Side-chain swaps in an antibody Fv against an Rrf2 family regulator

The target is an Rrf2 family transcriptional regulator from Carboxylicivirga: MFPKKVHYGLRFLLTLSGVAEGSHLGVAEIAERENISVKFLEAIAVALRKNGLVDVRRGAGGGYSLSKSLKEITLFDVVLVLDEKIDKEIGTEGSNTERAVGRFLLSVRNDYGRLLRRTNLEKLRNYYADENERIMYYI

The starting Fv has heavy (HC) and light (LC) chains, each numbered sequentially: VH: QVQLVQSGAEVKKPGASVKVSCKAFGYTFTSDVMHWVRQAPGQGLEWVGWIIIEIDNTNYAQKFQGRVTMTRDTSISTAYMELSRLRSDDTAVYYCARDLGVDGDYDGMAYWGQGTMVTVSS VL: DIQMTQSPSSVSASVGDRVTIACRASQSVNDQLNWYQQRPGKAPQLLIYAASSLHSGVPSRFSGSGSGTDFTLTINSLQPEDFATYYCQQDKRAPETFGGGTKLEIK

Backbone model:
């Protein structure tokens, strides 16, 4: 359902949300922490930056930061950037059966899109906070 | 010694498709954003879209959505742009251009292919 | 989409002149504004990136300034090879739109 790019993109955004306002994180630092290829994560960061979800600071001491709060980022925003298939054309032409199947699948895809749009990434931060409480309890 | 070499000129009829190739030399192909930019005769530059090579991520300008597909073959360091359902106003020179991000630094489109003339006439 | 507006659309000048070309973005692009030179029949060439940084091999008579929405390319002491068309382009957000171009002609 969600490709690796989306999963890593969400981990990238979540990690950035944990830094002080005005601070930045380098991709290499995040990649080591999250055990993700630096090259692959850098490419994901570029996609997110050029689509307005993160900002970059150039030079020494630079890196990435969120462009807006996790409350302002929907799961749809991330999926649209990193999984272009969400916007892929669904054919609704041909025989009566082809048209019926096409319209049925389009209806389901539209419902899925609405779910993604009402899910913001603050919910992800809440899951992360819950996991941290669970770990503290059992340690 | 960075070089982008594009496929040759094409003449097409309306309704056909064209696929332009862009072969990269002298650098590590997979660290790029490859842009496609077109220019109609006597007109300005128009951004068509990009492909982020490492992750196969694409973004297309709205007017090309549904008609353009950008792909790559990393084994031969080649990017492709395919434009379908061609019309006479698609007549243009199509360029590939490389945008390199390194440690948060971006150089703009520093390297351009030579251009591929696509002529659409009835 | 971020719209890029260049002015003037054309300018006539003599060798040795100082020329200024303006570019305005419909919303802030911070410093993510690039300038390109295109000679007739040739591919564009990068001149300036990040609003003011000179690309390798570009003569120092070219300079860029501005941030946010208003940007300027300045050419000091025009040379014969500088008669070309100039484009600004933002790379902050897809689509990475270009300005309409400014044609620099010999007077």

All complexes here are computed models, and the binding outcomes drawn from them are predictions, not measurements.

What follows from HC Ile55Ser + HC Asn57Ala + LC Lys92Gln? The isoleucine rests against target Lys5, Phe40, Ala43 and Ile44, the asparagine hydrogen-bonds to target Glu84 and the Val81 backbone, and the lysine grazes target Arg49 and Lys50. The variant scores far below the starting design and cannot be placed reliably. Lost packing and hydrogen bonds are both plausible causes.

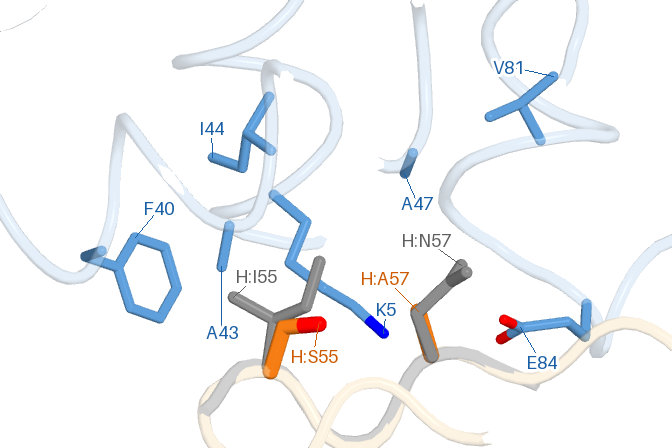
HC Ile55Ser + HC Asn57Ala overlaid on the starting pose near target Phe40, Ile44 and Glu84, with old side chains gray, new ones orange and target residues blue. These views use one predicted model apiece and draw its polar contacts as dashes; the description keeps to bonds found in a majority of the models.

The HC Thr58 backbone hydrogen-bonds to target Glu84, so what does HC Thr58Glu do? It is predicted to impair binding, and its pose is uncertain. The neighboring carboxylates probably repel each other.

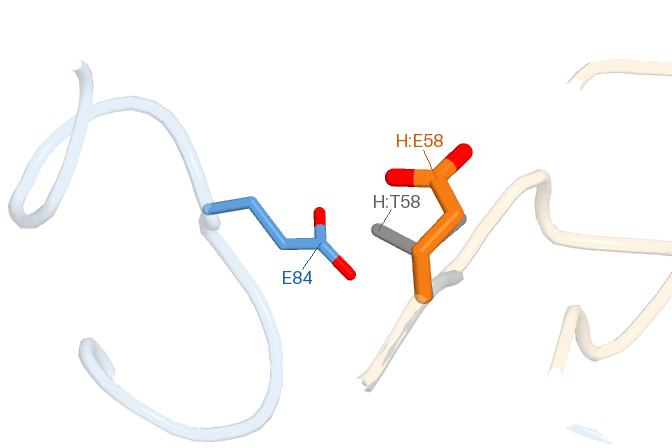
HC Thr58Glu beside target Glu84.

How does HC Ile52Phe + LC Arg93Ser fare, when the isoleucine lies on target Ala43, Val46 and Ala47 and the arginine brushes target Lys50 and Gly52? It ranks far worse, with no dependable pose. A rigid ring may not fit against this helix, though the serine could contribute.

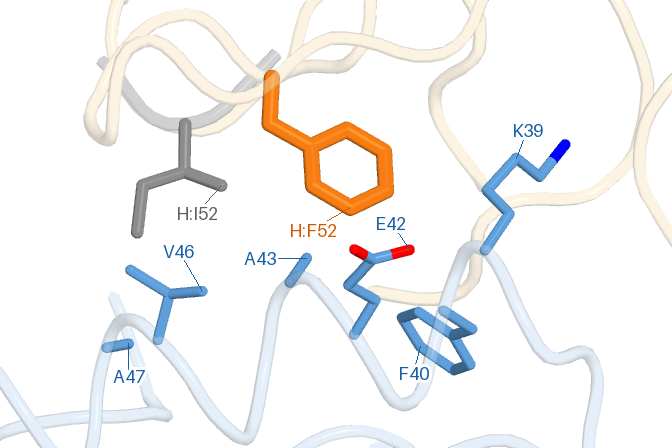
HC Ile52Phe near target Ala43, Val46 and Ala47.

What about HC Ser31Asp + HC Gly101Phe, where the serine skims target Lys39 and the glycine has no lasting contact? This is a predicted gain and becomes the parent sequence. The aspartate forms a salt bridge with target Lys39, and the ring covers target Glu42 and Val46. Together these apparently outweigh a lost bridge from HC Asp99 to target Lys50.

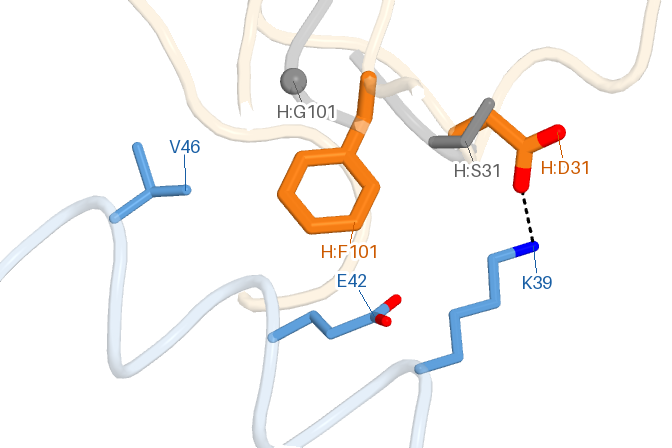
HC Ser31Asp + HC Gly101Phe with target Lys39, Glu42 and Val46.

Does HC Thr28Ile matter, given that the threonine only just reaches target Lys39? It scores about level, and the parent sequence stays. Isoleucine makes the same glancing contact, suggesting a peripheral position.

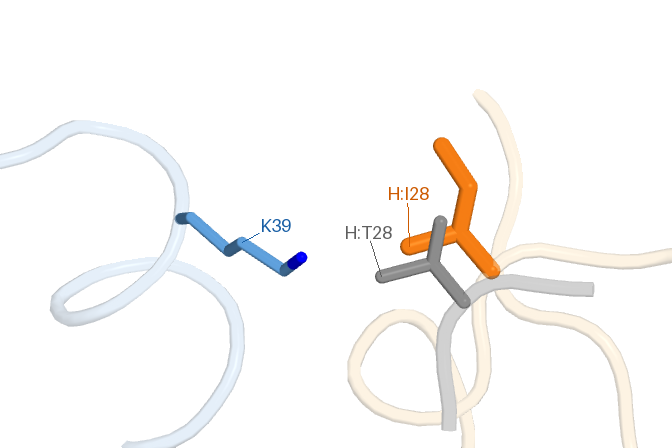
HC Thr28Ile near target Lys39.

What comes of HC Asp31Gly + HC Glu54Ser + LC Arg93Ile? The aspartate pairs with target Lys39, the glutamate lies along target Lys39, Phe40 and Ala43, and the arginine rests on target Gly52. The variant is inferior by the score. Glycine loses the salt bridge, while serine and isoleucine only skim the surface, so the cost may be shared.

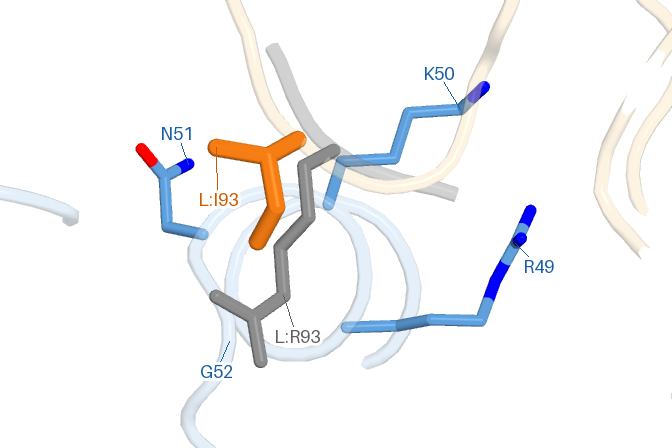
LC Arg93Ile near target Lys50, Asn51 and Gly52.

How does HC Glu54Met alone do against that patch of target Lys39, Phe40 and Ala43? It ranks better and is carried forward. Methionine touches the same residues, although HC Thr30 loses its hydrogen bond to target Lys39. A long, uncharged side chain probably suits this largely nonpolar patch because it packs without stripping water from a carboxylate.

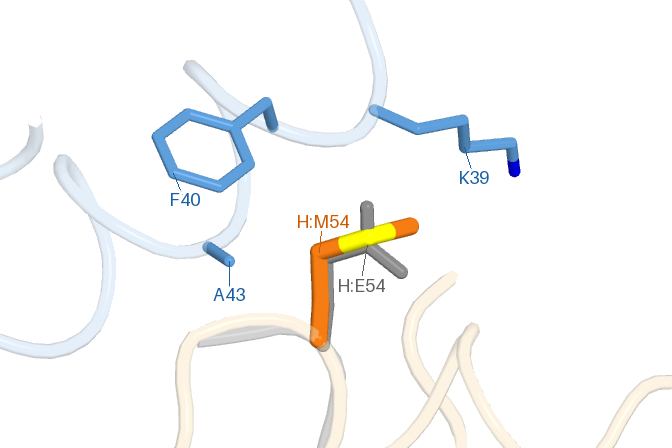
HC Glu54Met against target Lys39, Phe40 and Ala43.

Where does HC Asp31Gly + HC Met54Val + LC Asp91Met land? It replaces the salt-bridge partner of target Lys39, the new methionine, and a residue whose backbone bonds to target Lys50. It scores below the parent sequence. The backbone bond survives, but the bridge goes and valine packs only against target Phe40. Lost charge and shorter reach are likely contributors.

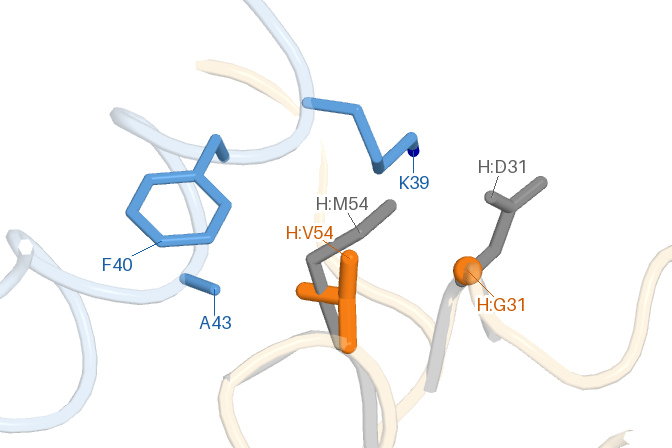
HC Asp31Gly + HC Met54Val with target Lys39, Phe40 and Ala43.

What is the effect of HC Asp31Met + HC Ile55Thr + LC Gln32Met? The aspartate pairs with target Lys39, the isoleucine sits on target Phe40, Ala43 and Ile44, and the glutamine grazes target Arg49 and Arg58. The predicted loss is large, and no trustworthy pose emerges. Polar threonine may suit the hydrophobic patch poorly, but this trial cannot separate the swaps.

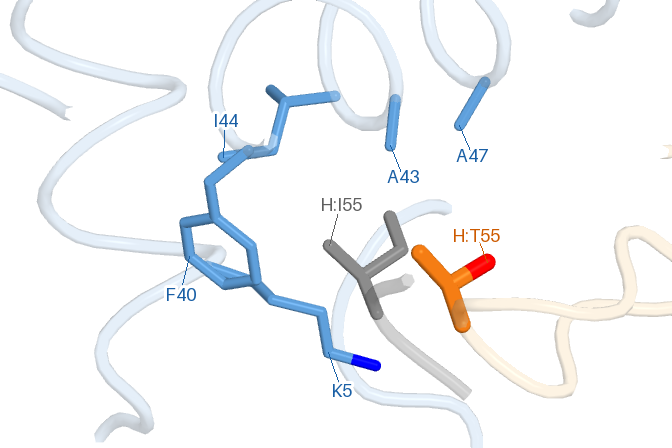
HC Ile55Thr near target Phe40, Ala43 and Ile44.

What if HC Ile55Gly is the only swap, at that same contact with target Phe40, Ala43 and Ile44? It ranks far worse and leaves the pose unresolved. This isolates the position: glycine presumably leaves the patch uncovered and may also loosen the loop.

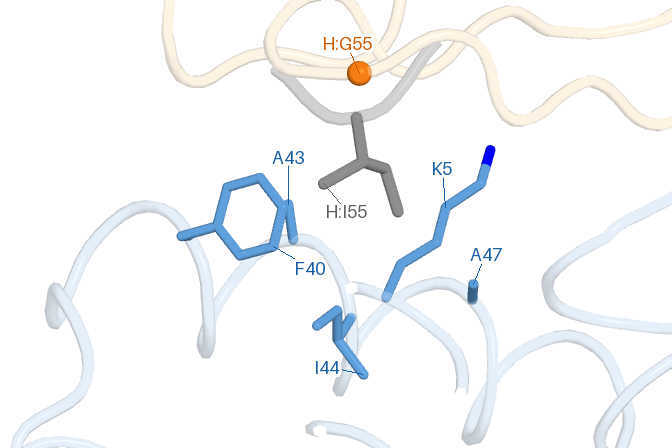
HC Ile55Gly overlaid on the parent sequence's pose near target Phe40, Ala43 and Ile44.

How does HC Ile55Val + HC Thr58Ala compare, changing that isoleucine and the threonine that hydrogen-bonds to target Glu84? It scores far below the parent sequence. Valine keeps the backbone bond to target Lys5 but no longer reaches target Ile44, and alanine loses the bond to target Glu84. Either loss could matter.

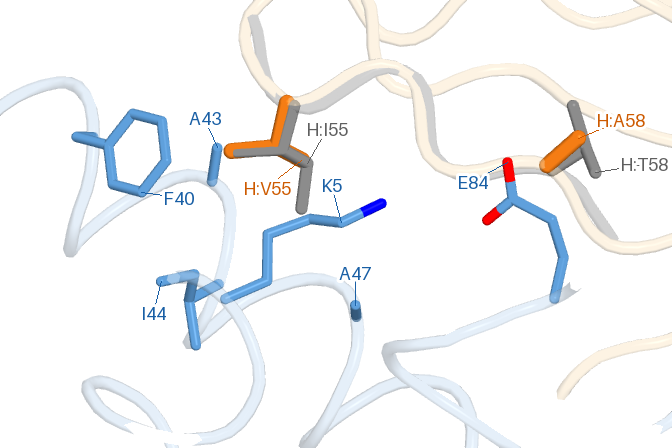
HC Ile55Val + HC Thr58Ala with target Lys5, Ile44 and Glu84.

LC Ala94 shares a backbone-to-backbone hydrogen bond with target Lys50, so what does LC Ala94Ile change? It is predicted to improve binding and joins the parent sequence. Isoleucine keeps the bond and adds packing against target Lys50 and Asn51. The extra buried surface seems to outweigh a lost hydrogen bond from HC Asn59 to target Asn51.

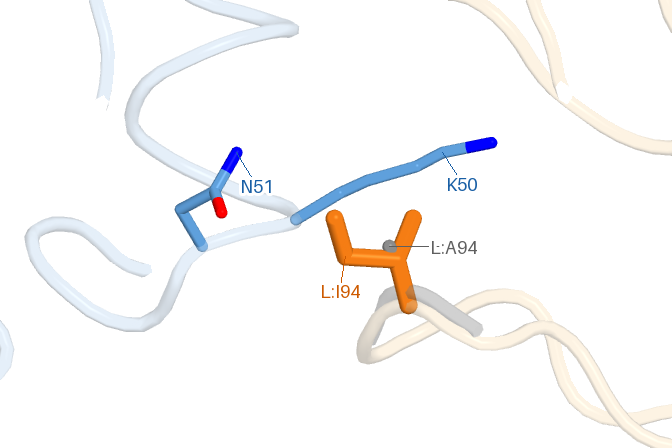
LC Ala94Ile beside target Lys50 and Asn51.

What results from HC Ile55Val + HC Thr58Tyr + LC Gln32Glu? The isoleucine covers its hydrophobic patch, the threonine bonds to target Glu84, and the glutamine lightly meets target Arg49, Val56 and Arg58. The result is a predicted loss. Tyrosine lies against target Glu84, and glutamate pairs with target Arg49, but HC Asp105 loses its own bridge to that arginine. The new bridge may merely replace the old, while valine again misses target Ile44.

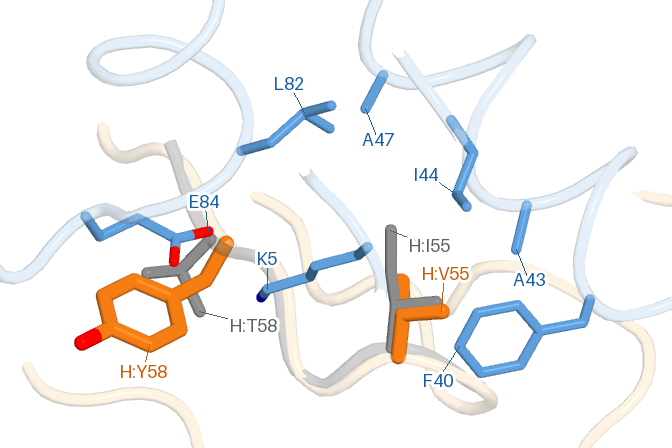
HC Ile55Val + HC Thr58Tyr near target Phe40, Ile44 and Glu84.

How does LC Gln32Glu + LC Arg93Asn + LC Ile94Glu turn out? The glutamine is still loosely engaged, and the isoleucine rests on target Lys50 and Asn51. The arginine now bonds to the target's Arg49 backbone, covers its Gly52 and pairs with its Asp55. The variant is far inferior by the score. LC Glu32 again bridges to target Arg49 as HC Asp105 lets go, asparagine loses those arginine contacts, and LC Glu94 stops packing against target Asn51. These losses probably add up.

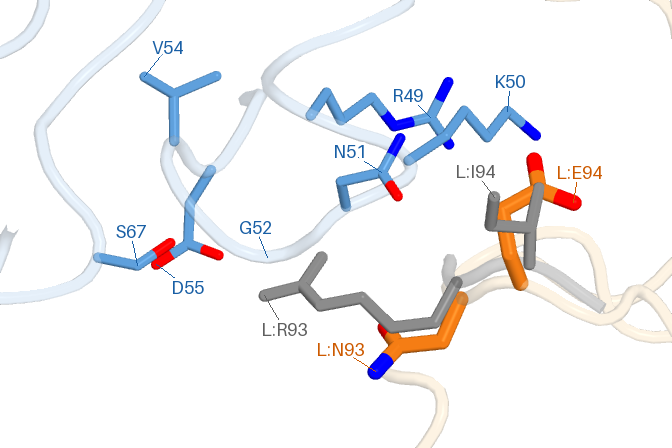
LC Arg93Asn + LC Ile94Glu with target Arg49, Lys50, Asn51 and Asp55.

What does HC Asp107Tyr do, given the aspartate's salt bridge with target Arg58? It ranks about the same and is not kept. Tyrosine finds no stable contact, while HC Phe101 gains packing against target Ala43 and Val46. The bridge may be dispensable, or shifts elsewhere may offset its loss.

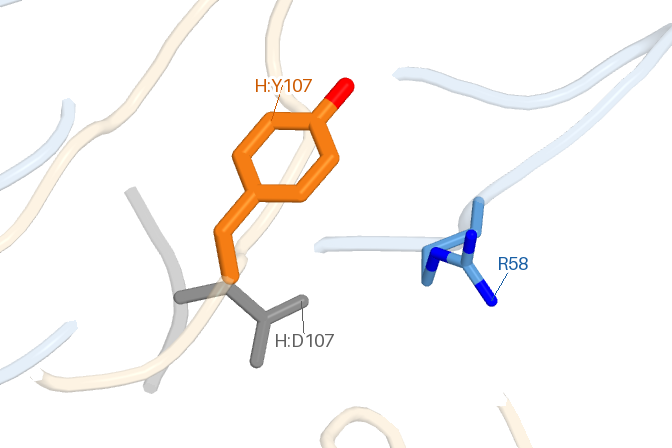
HC Asp107Tyr near target Arg58.

What happens with HC Asp99Ser + HC Asp107Ile + LC Gln32Asn? The aspartates pair with target Lys50 and Arg58 respectively, and the glutamine brushes target Arg49, Val56 and Arg58. The variant scores above the parent sequence and replaces it. Serine makes no lasting contact, isoleucine lies against target Arg58, and asparagine hydrogen-bonds to target Arg49 and Arg58. The HC Gly104 backbone also gains a bond to target Tyr64. Packing and hydrogen bonds may be worth more here than the lost salt bridges, though no single swap can be credited.

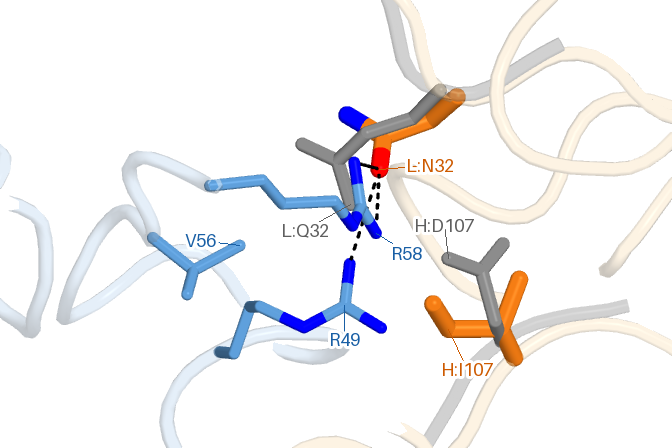
HC Asp107Ile + LC Gln32Asn with target Arg49, Val56 and Arg58.

The best design overall ranks far better than the start and carries HC Ser31Asp + HC Glu54Met + HC Asp99Ser + HC Gly101Phe + HC Asp107Ile + LC Gln32Asn + LC Ala94Ile: VH: QVQLVQSGAEVKKPGASVKVSCKAFGYTFTDDVMHWVRQAPGQGLEWVGWIIIMIDNTNYAQKFQGRVTMTRDTSISTAYMELSRLRSDDTAVYYCARSLFVDGDYIGMAYWGQGTMVTVSS VL: DIQMTQSPSSVSASVGDRVTIACRASQSVNDNLNWYQQRPGKAPQLLIYAASSLHSGVPSRFSGSGSGTDFTLTINSLQPEDFATYYCQQDKRIPETFGGGTKLEIK

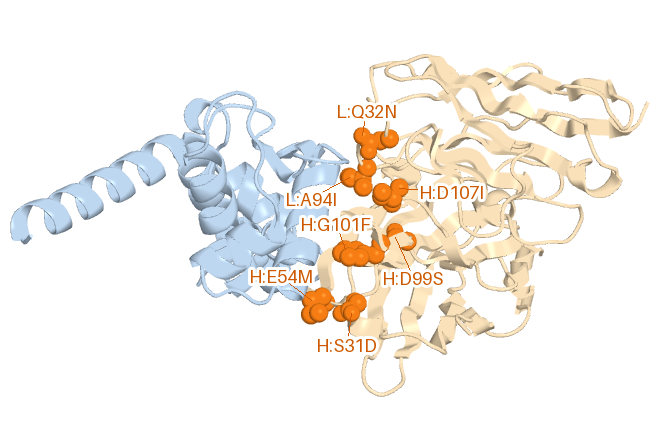
The final complex, with the target pale blue, the binder pale orange and side chains that differ from the start as orange spheres.

For this target, the predictions favor hydrophobic cover of its helix from Lys39 to Ala47, supplied by HC Trp50, HC Ile52, HC Met54, HC Ile55 and HC Phe101. Single swaps support methionine over glutamate at HC 54, isoleucine over glycine at HC 55, and isoleucine over alanine at LC 94, beside target Lys50.

Around that core, the favored model places HC Asp31 by target Lys39, HC Thr58 by target Glu84, LC Arg93 by target Asp55 and LC Glu96 by target Lys50. Target Arg49 and Arg58 meet a mix of acidic HC Asp105, neutral polar LC Asn32 and nonpolar HC Ile107.

The predictions disfavor an acid at HC 58 and every smaller residue tried at HC 55. From combined swaps only, they also argue against a ring at HC 52, short side chains at HC 54, glutamate at LC 32 or LC 94, and removing HC Asp31 or LC Arg93.